Scientist: The target is Gar1, an H/ACA RNA-protein complex protein from Stygiolobus, and the binder is a nanobody.

Target sequence: MTKIRLLETGNFYKISLGNKWLLEGKREIDYSKYNYIGKIIVTESGKRIAKVLDIIGNVNRPFILAEPLTNEKPTGKLFIEIVERKKGGRRK

Starting nanobody, numbered sequentially along the chain: EVQLVESGGGLVQAGGSLRLSCVASGIDVDLSMMAWYRQPPGNERDWVATIVDTIIFYADSVKGRFTVSRDNAKNTLYLQMNSLEPEDTATYYCWDLLNDIWGQGTLVTVSS

Folding the sequences together gives this model.
């Protein structure tokens, strides 16, 4: 069984070297408590637009480095998609 | 095998209301990220609303008029559409984001 939840990022900040995206993180969030690398970034409409490459910066000013999956600069709110696998016993 | 079946579409006068249903199997609607999209005749699909966990997002064009809800006991997603306008005429689809599964759609026609 799979549960989906969203973790809101901050605003799109800029395009960095190698055509990567930098998004502002939320300083209220301790990004060290979970492994976000490889997670998908989605819009409010469910569009998958980027993949987390790294969390950088410091605790007071975190940034999310991401690989774009689309050619369009993001608008609006962005979220890290957290997929939690609640295995339902399919082994039987 | 995820299946989504929409129903509740029909012909309605402008200013009227309709409630659409999306019955799901193979997923739990309360654990999924799901959306309503609509496709006006001759046009691309447009996003209407998304529901995930306790969060609901609406497209600006439907805010205040449309409401998404779910009934977990019936594994059903609802779209309550109020104050309908002719521009709301479309085939309405529910979508399961994780599995990329769409229903067959239900047609809503709003006459003026």
């Amino acid at each position: 069984m799979t549960k989906i939840r969203l973790l809101e990022t901050g605003n799109f900040y800029k395009i960095s070297l190698g055509n990567k995206w930098l998004l502002e993180g939320k300083r209220e969030i301790d990004y060290s408590k979970y492994n976000y690398i490889g997670k998908i970034i989605v819009t409010e409409s469910g569009k998958r637009i980027a993949k987390v490459l790294d969390i950088i910066g410091n605790v007071n000013r975190p940034f999310i480095l991401a690989e774009p999956l689309t050619n369009e600069k993001p608008t609006g709110k962005l979220f890290i998609e957290i997929v939690e696998r609640k295995k339902g016993g399919r082994r039987k | 095998e995820v299946q989504l079946v929409e129903s509740g579409g029909g012909l309605v006068q402008a200013g009227g209301s309709l409630r659409l249903s999306c019955v799901a199997s193979g997923i739990d609607v309360d654990l999924s990220m799901m959306a309503w999209y609509r496709q006006p005749p001759g046009n691309e699909r447009d996003w209407v609303a998304t529901i995930v966990d306790t969060i609901i997002f609406y497209a600006d064009s439907v805010k205040g008029r449309f409401t998404v809800s779910r009934d977990n006991a019936k594994n059903t997603l609802y779209l309550q559409m109020n104050s309908l306008e002719p521009e709301d005429t479309a085939t309405y689809y529910c979508w399961d984001l994780l599995n990329d599964i769409w229903g067959q759609g239900t047609l809503v026609t709003v006459s003026s």

Every structure here is a computed model, and every verdict on binding is a prediction drawn from how that modelled interface scores, not a measurement.

Scientist: The first variant is T50H, in CDR2. In the baseline, the side chain of the binder's Thr50 hydrogen-bonds to the backbone of the target's Glu44, in a loop. What does histidine do there?

Colleague: Computed binding goes down sharply, so the starting design remains the baseline. The model can't settle on a trustworthy placement for this variant, so there are no new contacts to read. Histidine can also hydrogen-bond, so its greater size is the likelier problem, though that is an inference.

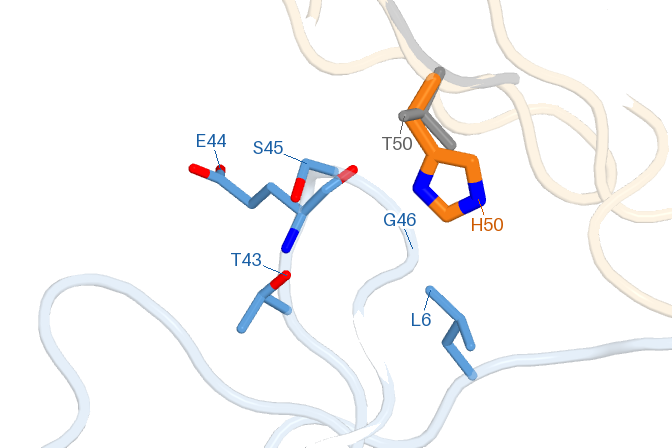
T50H, with the old side chain in gray, the new one in orange and target residues Leu6, Thr43, Glu44, Ser45 and Gly46 in blue, the variant being laid onto the earlier design's pose. Each close-up shows one of several predicted models, with close polar atoms joined by dashes; the text counts only contacts that most of the models share.

Scientist: Next is L98T, in CDR3. The binder's Leu98 rests against the target's Thr2 and Ile4, on a strand. Does a smaller, more polar side chain matter?

Colleague: Hardly: the variant scores level with the baseline, which stays. Thr98 keeps only a marginal touch on the target's Ile4, and the binder's Trp95 loses its contact with the target's Gly46. Meanwhile the binder's Asp53 now meets the target's Lys3. That gain may offset the losses, but the contacts don't prove it.

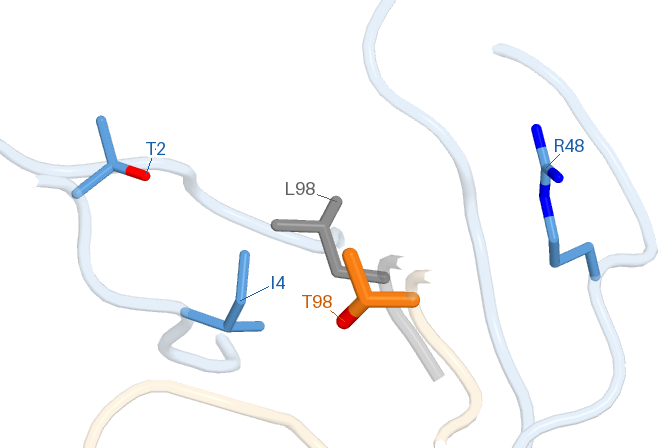
L98T, shown with target residues Thr2, Ile4 and Arg48.

Scientist: Then F57T, in CDR2. The binder's Phe57 lies against the target's Leu6, Glu44 and Phe79. What if threonine replaces that ring?

Colleague: The mutation is predicted to destabilize the complex badly, and the baseline is unchanged. No reliable pose comes out of the model. Threonine is smaller and has no aromatic ring, so it probably can't cover the same greasy surface around the target's Leu6 and Phe79.

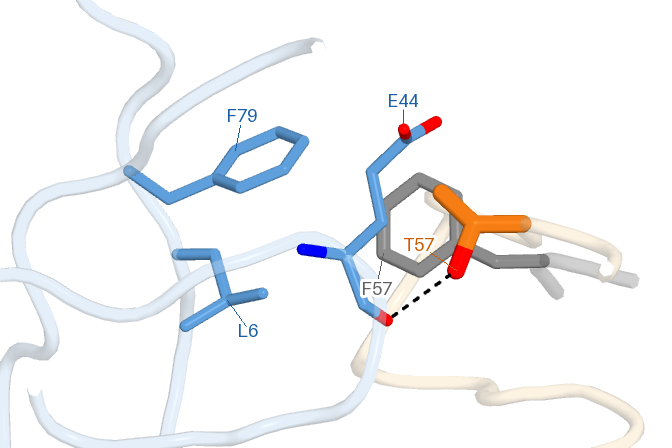
F57T, shown with target residues Leu6, Glu44 and Phe79.

Scientist: Back to CDR3 with L98Y. The baseline still has Leu98 against the target's Thr2 and Ile4. Does a large aromatic side chain fit?

Colleague: It does in the model: predicted affinity increases, and L98Y becomes the new baseline. Tyr98 sits on the target's Ile4 and reaches Val83 on a neighboring strand. The likely benefit is the broader, partly nonpolar ring, which suits those two aliphatic side chains.

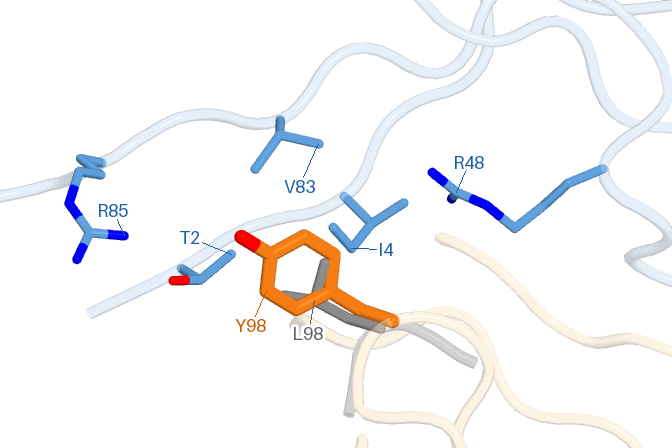
L98Y, shown with target residues Thr2, Ile4, Arg48, Val83 and Arg85.

Scientist: With Tyr98 in place, F57A cuts CDR2's Phe57 down to a methyl group. The phenylalanine was touching the target's Leu6, Glu44 and Phe79. Can its neighbors make up for it?

Colleague: Only in part. The variant scores below the baseline, which is kept. Ala57 holds on to the target's Glu44 alone, while the binder's Ile55 moves into contact with the target's Leu6 and Phe79. The binder's Trp95 also lets go of the target's Gly46. Lost aromatic bulk is the probable cause, as it could be with threonine here.

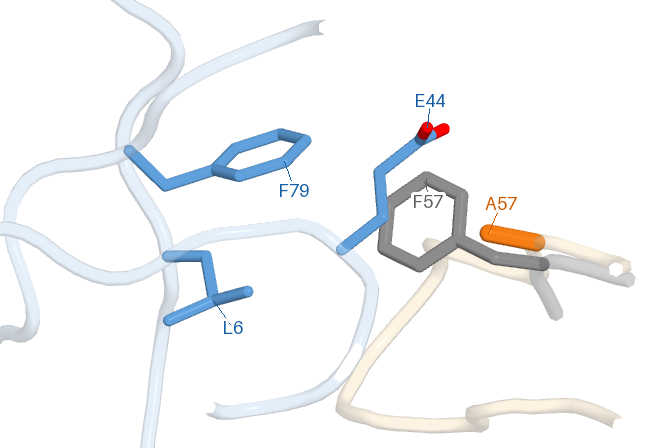
F57A, shown with target residues Leu6, Glu44 and Phe79.

Scientist: L97N comes next, in CDR3. The binder's Leu97 sits against the target's Gly46, in a loop. Is there any use for a polar side chain at that spot?

Colleague: Yes, by the prediction: the mutation is expected to enhance affinity, and the baseline now carries L97N/L98Y. Asn97 hydrogen-bonds to the backbone of the target's Gly46 and to the target's Arg48. Leucine's side chain can form neither bond, which plausibly explains the gain.

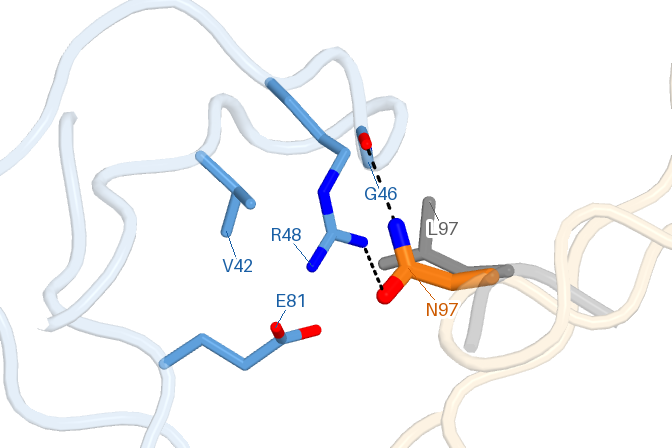
L97N, shown with target residues Val42, Gly46, Arg48 and Glu81.

Scientist: Now T50G, which removes the side chain that hydrogen-bonds to the backbone of the target's Glu44. Is that bond worth much?

Colleague: Apparently so, because predicted affinity decreases by a large margin and the baseline holds. Gly50 makes no lasting contact with the target. The binder's Met33 picks up the target's Gly46, but Asn97 loses its hydrogen bond to the target's Arg48. Glycine has no side chain with which to make Thr50's bond, the simplest reading of the drop.

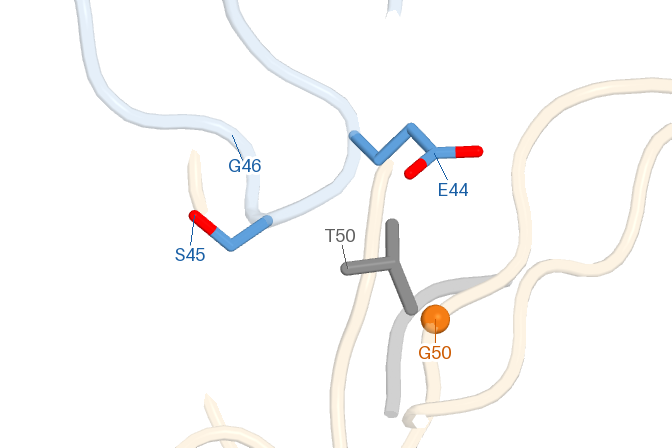
T50G, shown with target residues Glu44, Ser45 and Gly46.

Scientist: What about D28K, in CDR1? The binder's Asp28 only grazes the target's Met1, and this mutation reverses its charge.

Colleague: Computed binding doesn't move appreciably, and the baseline carries on without the mutation. Lys28 finds no stable partner on the target. Since the aspartate was doing little in this model, there was little to lose.

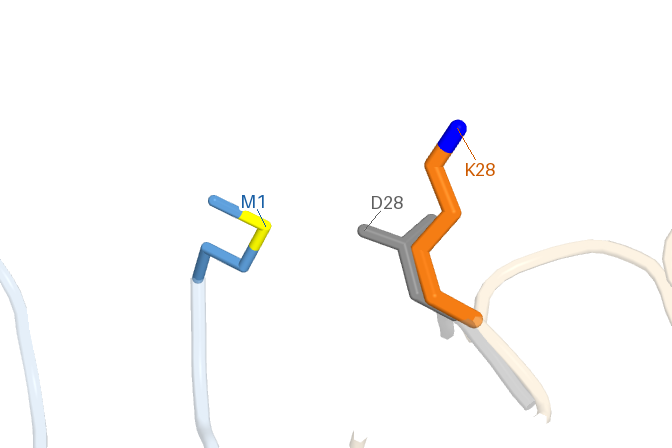
D28K, shown with target residue Met1.

Scientist: Y98F tests the hydroxyl on Tyr98. In the current baseline, that tyrosine contacts the target's Thr2, Ile4 and Val83.

Colleague: The two score about the same, so Tyr98 stays. Phe98 still covers the target's Ile4 and Val83, though not Thr2. The ring seems to do most of the work, with the hydroxyl adding nothing the prediction can detect.

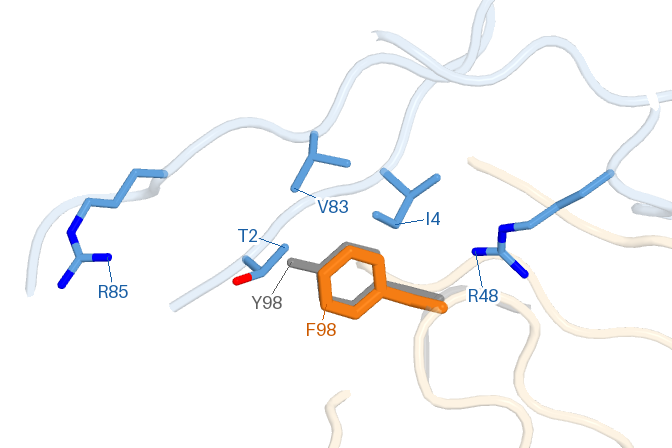
Y98F, shown with target residues Thr2, Ile4, Arg48, Val83 and Arg85.

Scientist: Position 97 again, with N97Y. Asn97 has hydrogen bonds to the backbone of the target's Gly46 and to the target's Arg48. Does tyrosine throw those away?

Colleague: It gives up the one to Gly46's backbone, yet the variant scores above the baseline and replaces it, making the pair L97Y/L98Y. Tyr97 spreads over the target's Val42, Gly46, Arg48 and Glu81, and hydrogen-bonds to both Arg48 and Glu81. A large side chain that is both aromatic and polar probably suits this mixed patch better than a short amide.

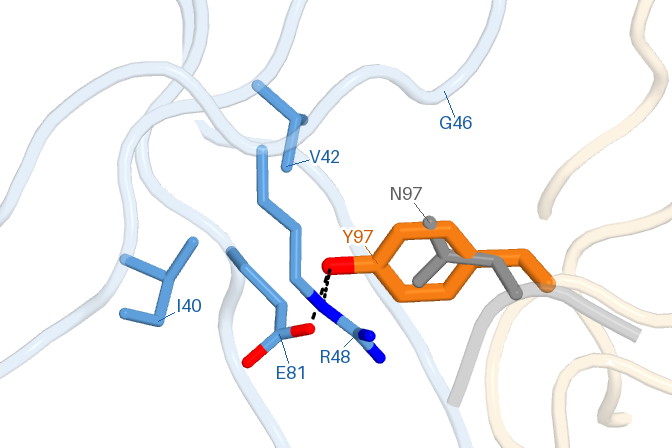
N97Y, shown with target residues Ile40, Val42, Gly46, Arg48 and Glu81.

Scientist: If tyrosine does well there, consider W95Y, also in CDR3. The binder's Trp95 lies against the target's Gly46.

Colleague: This one is predicted to destabilize the complex severely, and Trp95 is retained. The model offers no dependable pose. Tyrosine is aromatic too, so aromaticity alone evidently isn't enough; tryptophan's larger size may be what counts.

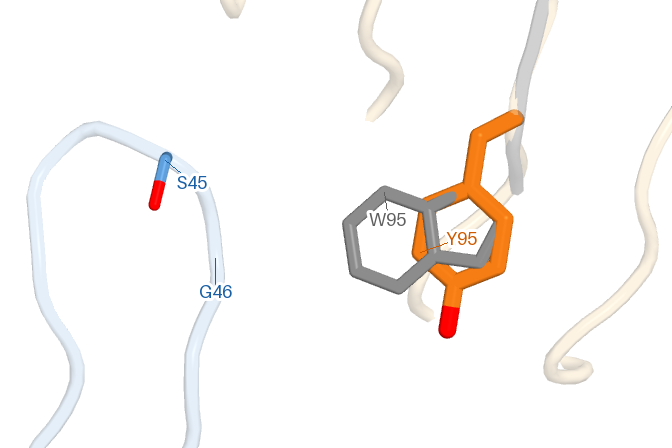
W95Y, shown with target residues Ser45 and Gly46, the variant being laid onto the earlier design's pose.

Scientist: L31S is in CDR1. The binder's Leu31 touches the target's Met1 and Lys3, and its backbone hydrogen-bonds to the backbone of the target's Ile4. How does serine compare?

Colleague: There's no real change in the score, and the baseline keeps its leucine. Ser31 retains the backbone pairing with Ile4. Its side chain hydrogen-bonds to the backbone of the target's Thr2, and it contacts the target's Lys3 and Lys86. New polar contacts may be making up for the lost contact with Met1.

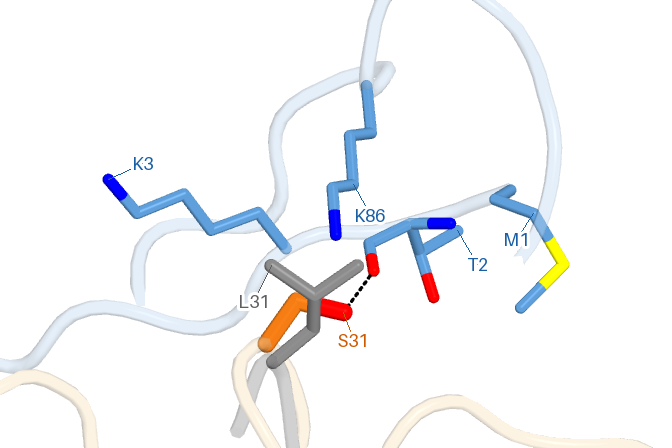
L31S, shown with target residues Met1, Thr2, Lys3 and Lys86.

Scientist: Then W95H, a different replacement for the tryptophan that rests on the target's Gly46. Is a smaller, more polar ring tolerated?

Colleague: Not well. The mutation is expected to reduce affinity, though less drastically than tyrosine does, and the baseline stands. His95 has no persistent contact with the target. Like tyrosine, it is smaller than tryptophan, which fits the loss; why tyrosine fares worse than histidine isn't clear from the contacts.

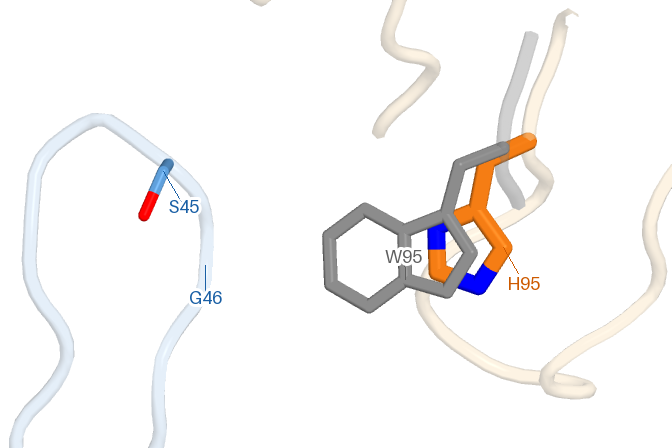
W95H, shown with target residues Ser45 and Gly46.

Scientist: D53Q takes away a charge in CDR2. The binder's Asp53 forms a salt bridge with the target's Lys3. Does neutral glutamine cost anything?

Colleague: Nothing noticeable; the prediction puts it on a par with the baseline, which is left alone. Gln53 can't form that salt bridge, but it lies against the target's Arg5 instead. The new contact may compensate, or the salt bridge may simply be worth little here.

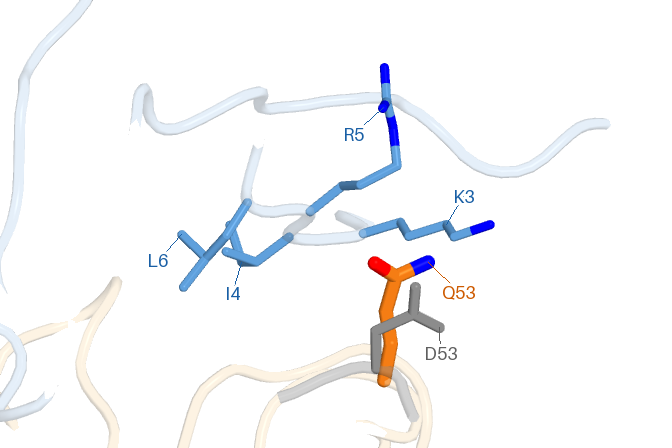
D53Q, shown with target residues Lys3, Ile4, Arg5 and Leu6.

Scientist: D53S should help separate those. It also removes the salt bridge to the target's Lys3, with a shorter side chain.

Colleague: Again, predicted affinity is essentially flat and Asp53 remains. Ser53 barely reaches the target's Ile4, so there's no obvious compensation this time. That favors the second reading: the salt bridge, exposed or not, contributes little to the prediction.

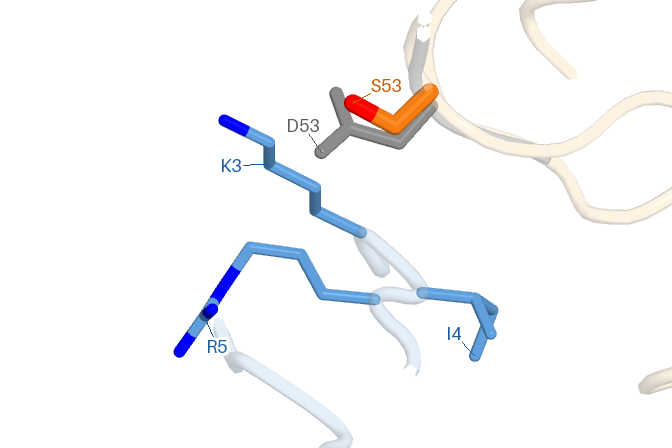
D53S, shown with target residues Lys3, Ile4 and Arg5.

Scientist: Last, Y98M swaps the ring for a flexible, nonpolar chain. Tyr98 contacts the target's Thr2, Ile4 and Val83.

Colleague: It comes out even with the baseline, which therefore doesn't change. Met98 keeps the target's Thr2 and Ile4 but drops Val83, while the binder's Met33 gains the target's Gly46. A sizeable nonpolar side chain seems to be enough here, ring or no ring.

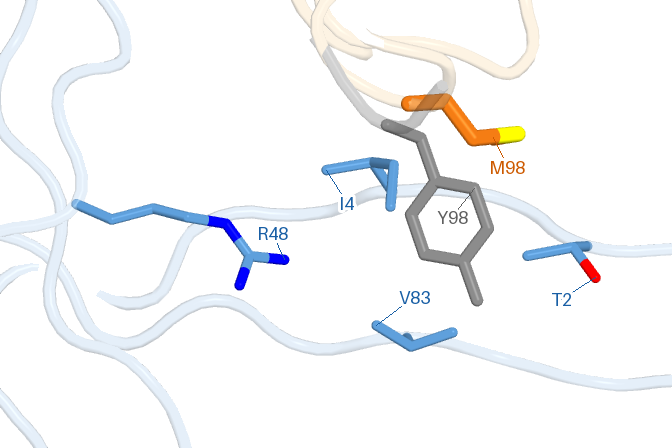
Y98M, shown with target residues Thr2, Ile4, Arg48 and Val83.

Scientist: So which design finishes on top?

Colleague: L97Y/L98Y, whose computed binding is far above that of the starting nanobody.

Final nanobody: EVQLVESGGGLVQAGGSLRLSCVASGIDVDLSMMAWYRQPPGNERDWVATIVDTIIFYADSVKGRFTVSRDNAKNTLYLQMNSLEPEDTATYYCWDYYNDIWGQGTLVTVSS

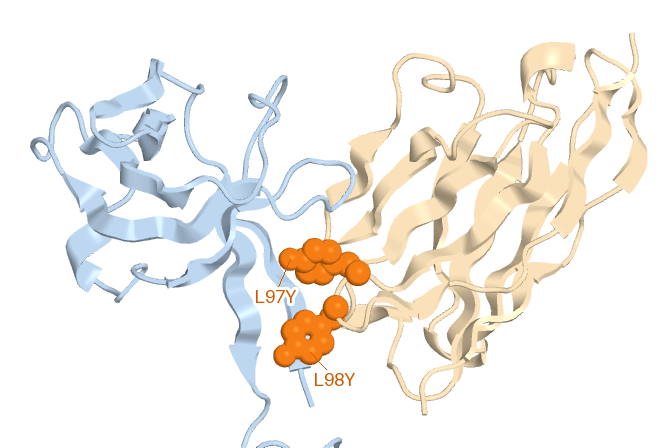
The whole final complex, with the target in pale blue, the binder in pale orange and the side chains that differ from the start as orange spheres.

Scientist: What, then, does this target want from a binder?

Colleague: The predictions favor large side chains in CDR3. At position 97, facing the target's Val42, Gly46, Arg48 and Glu81, asparagine improves on leucine and tyrosine improves on asparagine, so size combined with hydrogen bonding looks best. At 98, over the target's Ile4 and Val83, tyrosine beats leucine, while phenylalanine and methionine match tyrosine; bulk matters more than the hydroxyl. At 95, keep tryptophan against the target's Gly46, since both smaller rings lose.

Scientist: And CDR2?

Colleague: Keep Thr50, a small side chain that hydrogen-bonds to the backbone of the target's Glu44; both enlarging it and deleting it are costly. Keep an aromatic at 57 for the target's Leu6 and Phe79, because alanine and threonine both fall short. Asp53 is more negotiable, as its salt bridge can go without a visible penalty.

Scientist: What about the rest?

Colleague: Position 31 accepts leucine or serine, with the backbone bond to the target's Ile4 kept in both. Position 28 tolerated lysine, but that was before Tyr97 arrived, and the final model pairs Asp28 with the target's Arg91, so retesting would be sensible. Met33 and Val52 against the target's Ile4 and Leu6, and Tyr37 and Trp47 at its Glu44–Ser45 loop, were never varied; their contacts suggest a role, but no variant tests it.